Engineer: The target is a cupin from Caballeronia glathei: MQPFIVTPDEGEAVRPFGIDMRIMLTAEQTGGALAAVYAKHEPGQGPIDHVHFEQEEYFLVLEGTYEITVGDVTREVGRGALCFIPRGVVHAFRNVGTETAAMLDWSIPGGQDRYFRTIHELGAGGGFDADTIVELSRQHDTAFPAKEARE

The starting design is a 67-residue minibinder: RIVKLSDFLALSKEDLEELIFITKLFGFEVEEGDTDEENAKSIYKALMKAKNPDLYEYIANYIEKKR

Co-folded model of the target and the binder:
Amino acid sequence: MQPFIVTPDEGEAVRPFGIDMRIMLTAEQTGGALAAVYAKHEPGQGPIDHVHFEQEEYFLVLEGTYEITVGDVTREVGRGALCFIPRGVVHAFRNVGTETAAMLDWSIPGGQDRYFRTIHELGAGGGFDADTIVELSRQHDTAFPAKEARE
Amino acid sequence: RIVKLSDFLALSKEDLEELIFITKLFGFEVEEGDTDEENAKSIYKALMKAKNPDLYEYIANYIEKKR
Repeated sequence: MQPFIVTPDEGEAVRPFGIDMRIMLTAEQTGGALAAVYAKHEPGQGPIDHVHFEQEEYFLVLEGTYEITVGDVTREVGRGALCFIPRGVVHAFRNVGTETAAMLDWSIPGGQDRYFRTIHELGAGGGFDADTIVELSRQHDTAFPAKEARE
Repeated sequence: RIVKLSDFLALSKEDLEELIFITKLFGFEVEEGDTDEENAKSIYKALMKAKNPDLYEYIANYIEKKR
């Protein structure tokens, strides 16, 4: 593994789900140990409830104010807040401020970098339905409670 | 390609449900209503308020394929 120092403007730019992201540390660079992204969210922007079963996820708020829900805990937090999302815990967050917010988002083991790049590339092709996105997300250890199967 | 409210009002219930989910995936709230008309208006409002070119492009392409 090669040591390096990277700033957000040097990270690989992607826009999965229209989110302004920089891939800062890839699974390949860490031998699969972790991956990390710098993400910016506009006022009101944030993911719906989702869950990972093989990954732990961490958020460090770098700028602005987020409302973060992890399991049954909801808090409004600002710069310096650390959020830990264990495997199997449903989570979501939203920028509740009036300005662009930012966080460092990392996962253990690595793999979210490939997920975000894949979603970015899918969006560039256009015209996909929700079922395609849900299945692709499942292949990257990401599930949406709102799209639970009915049977 | 210019997206108009009338484009959403012409969509089926199934298409409106799809676009509600997609809009939420892109991270923007949609105020769901009791009627297709309310939902069409809410999606349009969310799209215009988001000012997100990726969501706009997705929805514009979606509507084009439904014509």

Where do they meet?

Analyst: The binder's second helix lies against the target's Phe17, Ile48, Ala130, Ile133 and Phe144. The next loop follows the target's Gln45 and Gly46, and the fourth helix reaches its Arg15 and Phe128. All structures and binding effects here are model predictions, not experimental findings.

Engineer: What about tyrosine in place of Asp54, with asparagine in place of Lys65?

Analyst: A large predicted loss. Both sit in the fourth helix. Tyr54 still touches the target's Arg15 but cannot form aspartate's salt bridge, and Asn65 loses contact with the target's Gly127. Either swap could be responsible.

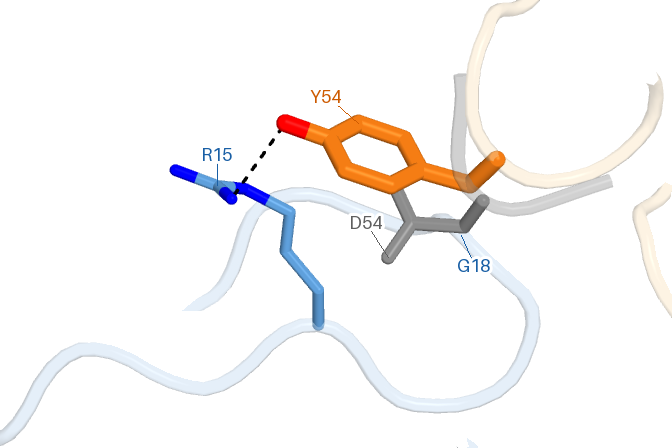
Tyrosine in place of Asp54 near Arg15 and Gly18, with the old side chain gray, the new one orange and target residues blue. Each close-up shows one of several predicted models, with close polar atoms joined by dashes; the text follows the consensus of the predictions, so the two can differ.

Engineer: Leucine in place of both Glu18 and Phe28?

Analyst: That is predicted to be severely damaging, with no reliable pose. In the starting design, the second helix's Glu18 hydrogen-bonds to the target's Ala130 backbone, which a leucine side chain cannot do, and the loop's Phe28 rests against the target's Gln45.

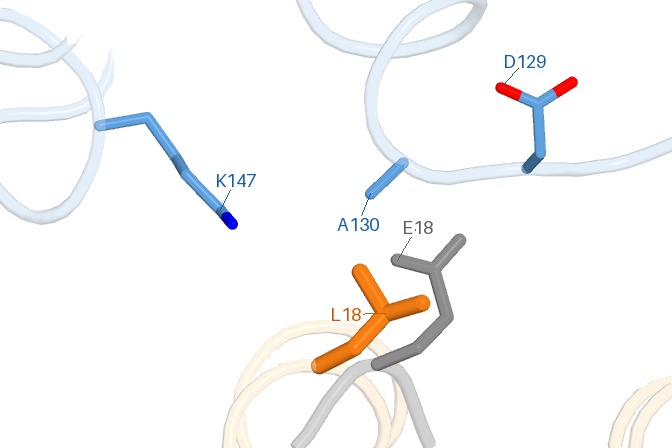
Leucine in place of Glu18, with the target's Asp129, Ala130 and Lys147.

Engineer: Tryptophan in place of Glu18, plus leucine in place of Gly27?

Analyst: This mutant is far inferior by the score, and its placement is uncertain. Besides removing Glu18, it adds bulk where the binder's loop bonds backbone to backbone with the target's Gly46, perhaps crowding that approach.

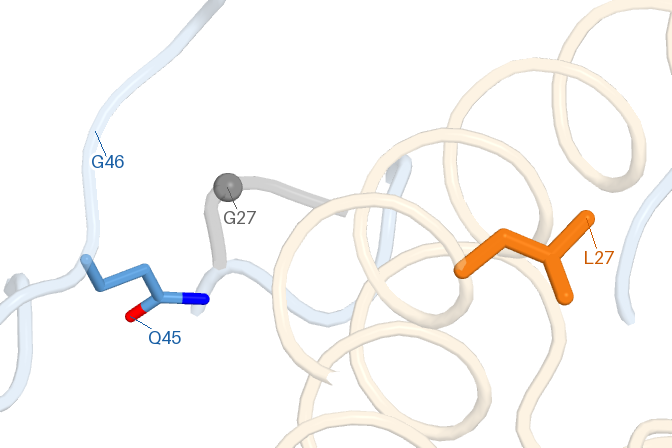
Leucine in place of Gly27, overlaid on the earlier pose beside the target's Gln45 and Gly46.

Engineer: Aspartate in place of Glu31?

Analyst: It is predicted to be tolerated. Neither acid makes a steady target contact from this loop position. The starting design remains the running best.

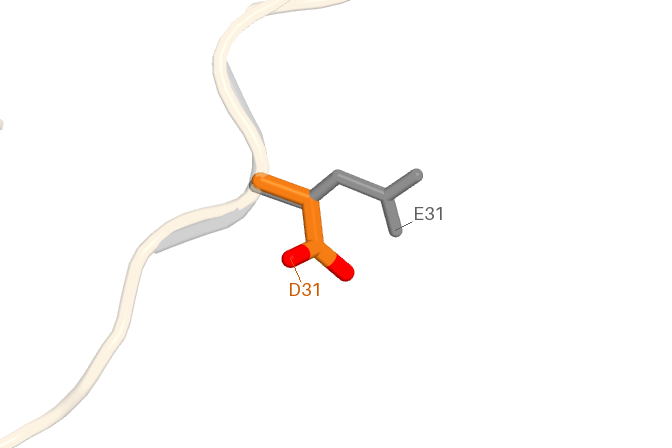
Aspartate in place of Glu31, with no target residue near enough to draw.

Engineer: Glutamate in place of Lys24, and phenylalanine in place of Leu25?

Analyst: A predicted gain, making this the running best. In the second helix, Glu24 trades lysine's contact with the target's Ile48 for a salt bridge to its Lys147. Phe25 keeps leucine's target partners, Phe17, Ile48, Ile133 and Phe144, and adds Ala130 and Lys147. Charge pairing and fuller hydrophobic packing may both contribute.

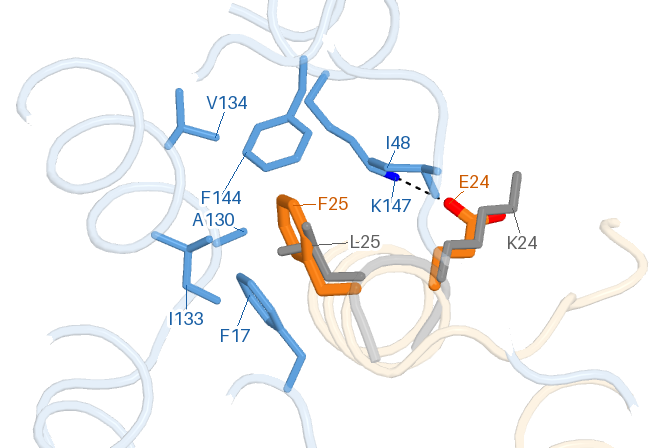
Phenylalanine in place of Leu25 and glutamate in place of Lys24, near the target's Phe17, Ile48, Phe144 and Lys147.

Engineer: Isoleucine in place of Glu29, with glutamine in place of Arg67?

Analyst: Predicted binding is about unchanged. Ile29, in the loop, still touches the target's Arg94 without glutamate's salt bridge, so that bridge seems dispensable. The binder's last residue has no steady contact either way.

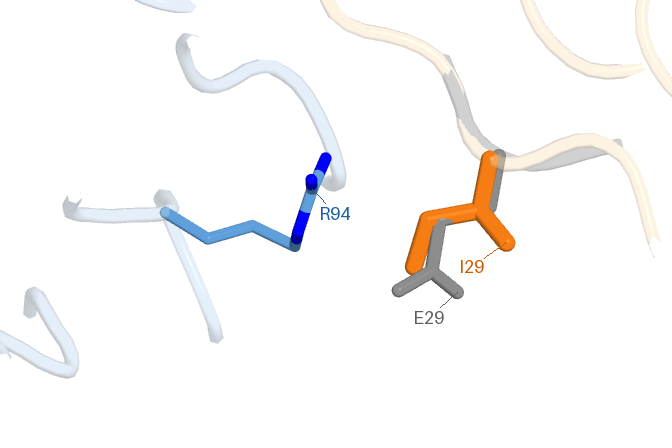
Isoleucine in place of Glu29, beside the target's Arg94.

Engineer: Tryptophan in place of Phe21, together with tyrosine in place of Asp54?

Analyst: The pair is expected to reduce affinity sharply, and no dependable pose emerges. Phe21, in the second helix, meets the target's Ala130, Lys147 and Arg150, where a larger ring might not fit. But Asp54's charge is also gone, so the cause is unclear.

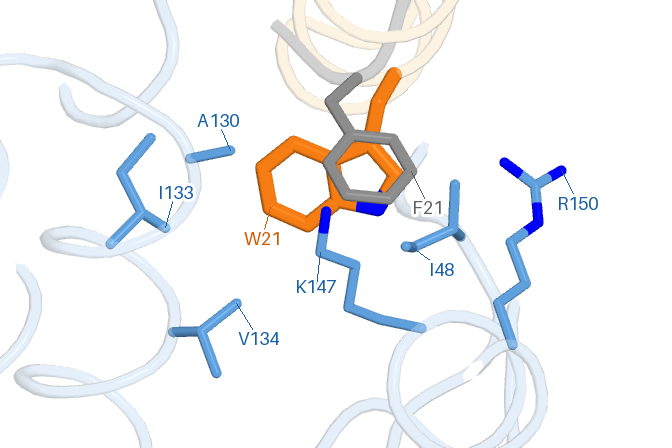
Tryptophan in place of Phe21, near the target's Ala130, Lys147 and Arg150.

Engineer: Threonine in place of Phe21?

Analyst: That is predicted to be advantageous and becomes the running best. Thr21 keeps the target's Ala130 and Lys147 but no longer reaches Arg150. The contacts don't explain the gain, though a smaller side chain may let the helix settle more comfortably.

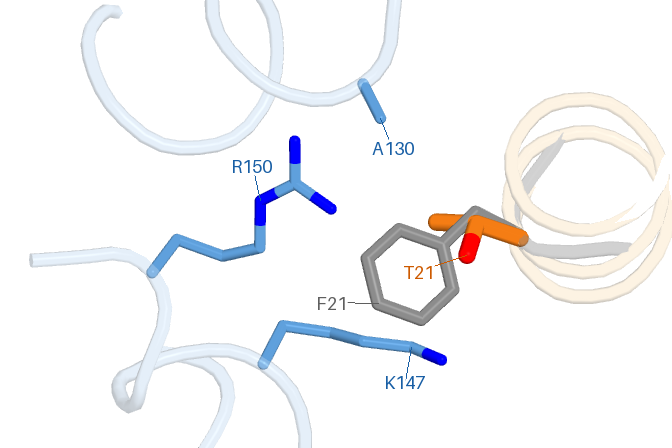
Threonine in place of Phe21, with the target's Ala130, Lys147 and Arg150.

Engineer: Methionine in place of Phe25, and glutamine in place of Phe26?

Analyst: A large predicted loss, with no trustworthy pose. Both rings, at the end of the second helix, touch the target's Phe17, and Phe26 also covers its Gly18 and Phe128. Flexible replacements, one polar, probably fill this greasy surface poorly.

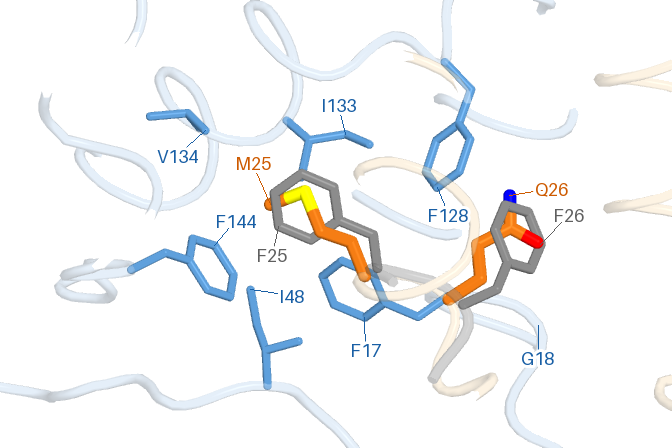
Methionine in place of Phe25 and glutamine in place of Phe26, near the target's Phe17, Gly18, Phe128 and Phe144.

Engineer: Alanine in place of Phe28?

Analyst: This is predicted to diminish binding greatly. The ring lies against the target's Gly44 and Gln45, while alanine makes no steady contact. Backbone hydrogen bonds from the binder's Phe26 and Gly27 to the target's Gln45 and Gly46 also vanish, suggesting that the ring holds the loop in position.

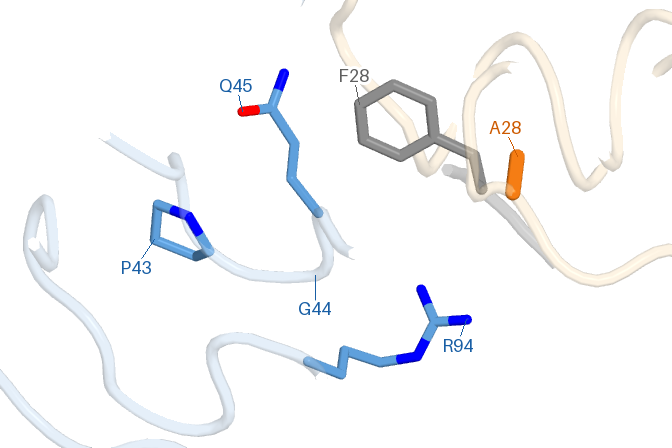
Alanine in place of Phe28, beside the target's Gly44 and Gln45.

Engineer: Tyrosine in place of Phe26, with arginine in place of Glu29?

Analyst: The mutant is superior by the score and is the new running best. Tyr26 keeps the target's Phe17, Gly18 and Gln45 but loses Phe128. Arg29 gives up the salt bridge to the target's Arg94 and donates hydrogen bonds to the backbone of its Gly46 and Pro47. Neither swap can take sole credit.

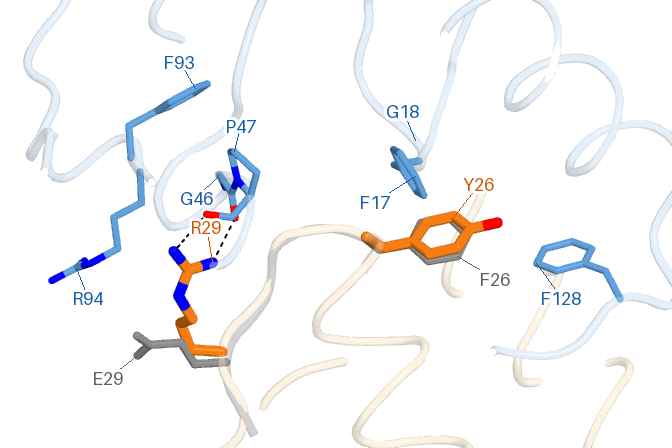
Tyrosine in place of Phe26 and arginine in place of Glu29, near the target's Phe17, Gly46, Pro47 and Arg94.

Engineer: Isoleucine in place of Glu24, and glutamate in place of Asn52?

Analyst: A predicted loss. Ile24 touches the target's Ile48 but forfeits the Lys147 salt bridge. Glu52, in a loop, trades a hydrogen bond to the target's Gly18 backbone for a bridge to its Arg15. That residue already pairs with the binder's Asp54, so a second acid may add little.

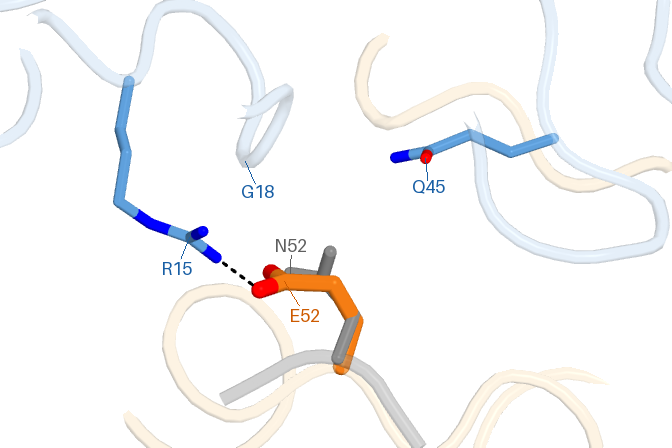
Glutamate in place of Asn52, near the target's Arg15 and Gly18.

Engineer: Methionine in place of Tyr58?

Analyst: It is expected to reduce affinity. From the fourth helix, tyrosine both touches the target's Phe128 and hydrogen-bonds to its backbone. Methionine keeps only the touch, so the hydroxyl probably matters.

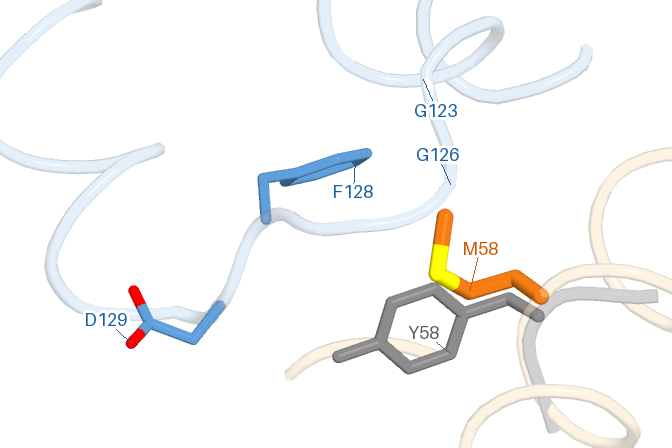
Methionine in place of Tyr58, beside the target's Phe128.

Engineer: Serine in place of Asn52?

Analyst: The score is about level. The shorter serine loses the hydrogen bond to the target's Gly18, which apparently contributes little. That also points toward the Glu24 swap in the earlier paired loss, without proving it.

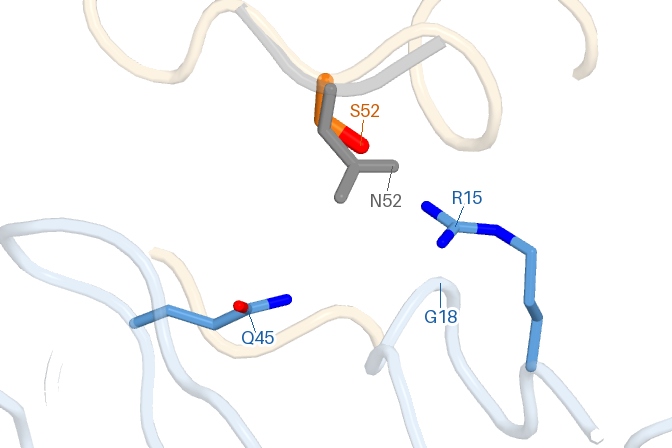
Serine in place of Asn52, near the target's Arg15 and Gly18.

Engineer: Tyrosine in place of Arg29?

Analyst: This is predicted to be tolerated, though Arg29 stays in the running best. Tyr29 loses the bonds to the target's Gly46 and Pro47 and makes no steady contact. Those bonds therefore look optional, hinting that Tyr26 mattered more in the earlier gain.

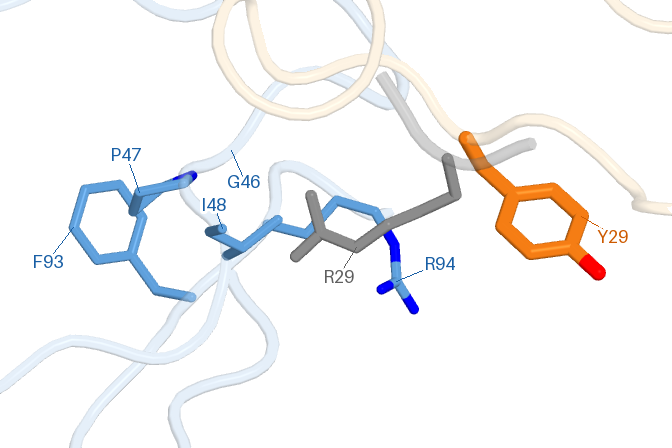
Tyrosine in place of Arg29, near the target's Gly46, Pro47 and Arg94.

Engineer: Leucine in place of Glu18, with tryptophan in place of Asp54?

Analyst: Together they are predicted to be very damaging. Leu18 touches the target's Asp129 but loses the Ala130 hydrogen bond. Trp54 spreads over the target's Arg15, Gly18 and Asp20 without a salt bridge. Extra surface seemingly cannot replace these polar links.

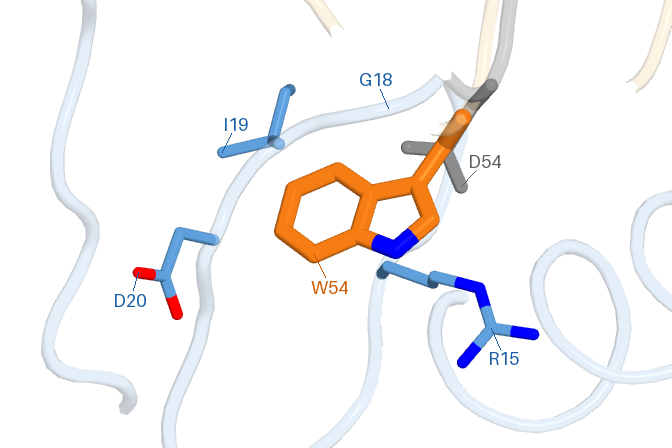
Tryptophan in place of Asp54, with the target's Arg15, Gly18 and Asp20.

Engineer: Tyrosine in place of Phe25?

Analyst: That is inferior by the score. The ring keeps most target partners, exchanging Val134 for Ile48. Its hydroxyl finds no hydrogen-bond partner on the target, and burying it in this hydrophobic patch is probably costly.

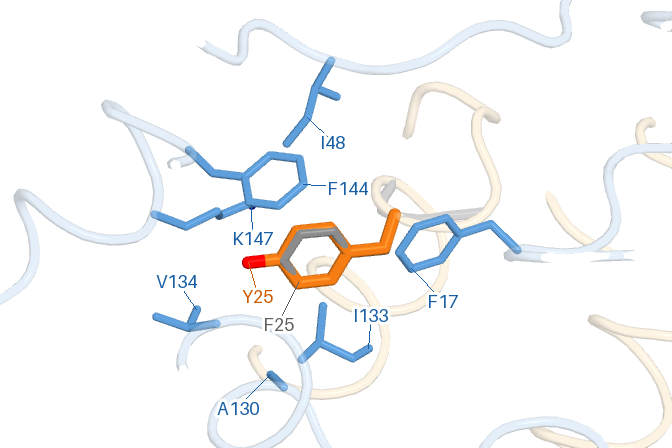
Tyrosine in place of Phe25, among the target's Phe17, Ile48, Ile133, Val134 and Phe144.

Engineer: Serine in place of Ile22, and leucine in place of Asp54?

Analyst: A steep loss is predicted. In the second helix, Ser22 only grazes the target's Ala130, which isoleucine rests against. Leu54 stays beside the target's Arg15 but cannot pair with its charge. Every mutant lacking Asp54 fares far worse, though each carries a second swap.

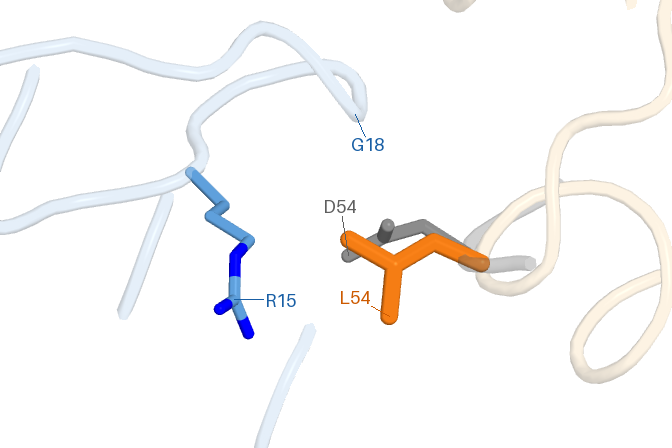
Leucine in place of Asp54, beside the target's Arg15 and Gly18.

Engineer: Aspartate in place of Gly27?

Analyst: It is predicted to diminish binding. Asp27 keeps the backbone bond to the target's Gly46 and adds contacts with its Ile19, Gln45 and Pro47, but the binder's Tyr26 loses its bond to Gln45. A side chain here probably crowds the loop.

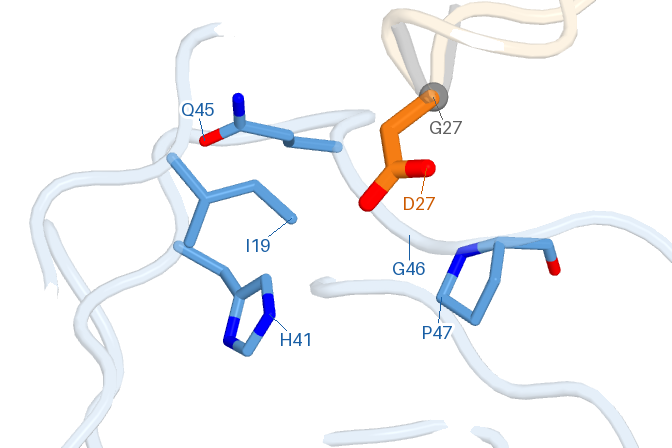
Aspartate in place of Gly27, near the target's Ile19, Gln45, Gly46 and Pro47.

Engineer: Which design is best overall?

Analyst: The one carrying Thr21, Glu24, Phe25, Tyr26 and Arg29. It is far superior to the start by the score, with a confidently predicted interface: RIVKLSDFLALSKEDLEELITITEFYGFRVEEGDTDEENAKSIYKALMKAKNPDLYEYIANYIEKKR

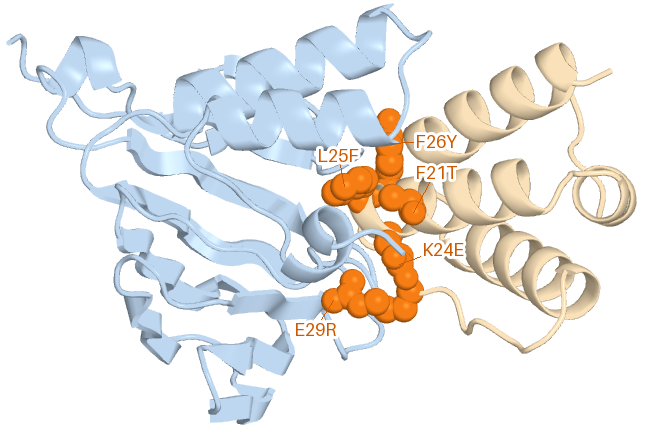
The final complex, with the target pale blue, the binder pale orange and changed side chains as orange spheres.

Engineer: What does this target want from a binder?

Analyst: The predictions favor phenylalanine at binder position 25, against the target's Phe17, Ile133 and Phe144, with an aromatic ring at 26 and a small residue such as threonine at 21. In the loop, they favor Gly27 and Phe28, which appear to support backbone bonding to the target's Gln45 and Gly46. Tyr58 suits the target's Phe128.

On evidence from paired swaps, they also favor keeping Ile22 and three acids: Glu18 for the target's Ala130 backbone, Glu24 for its Lys147 and Asp54 for its Arg15. Binder positions 29, 31, 52 and 67 look more permissive. The predictions argue against a hydroxyl on the ring at 25, a side chain at 27, trimming the ring at 28, and trading those acids for hydrophobic bulk.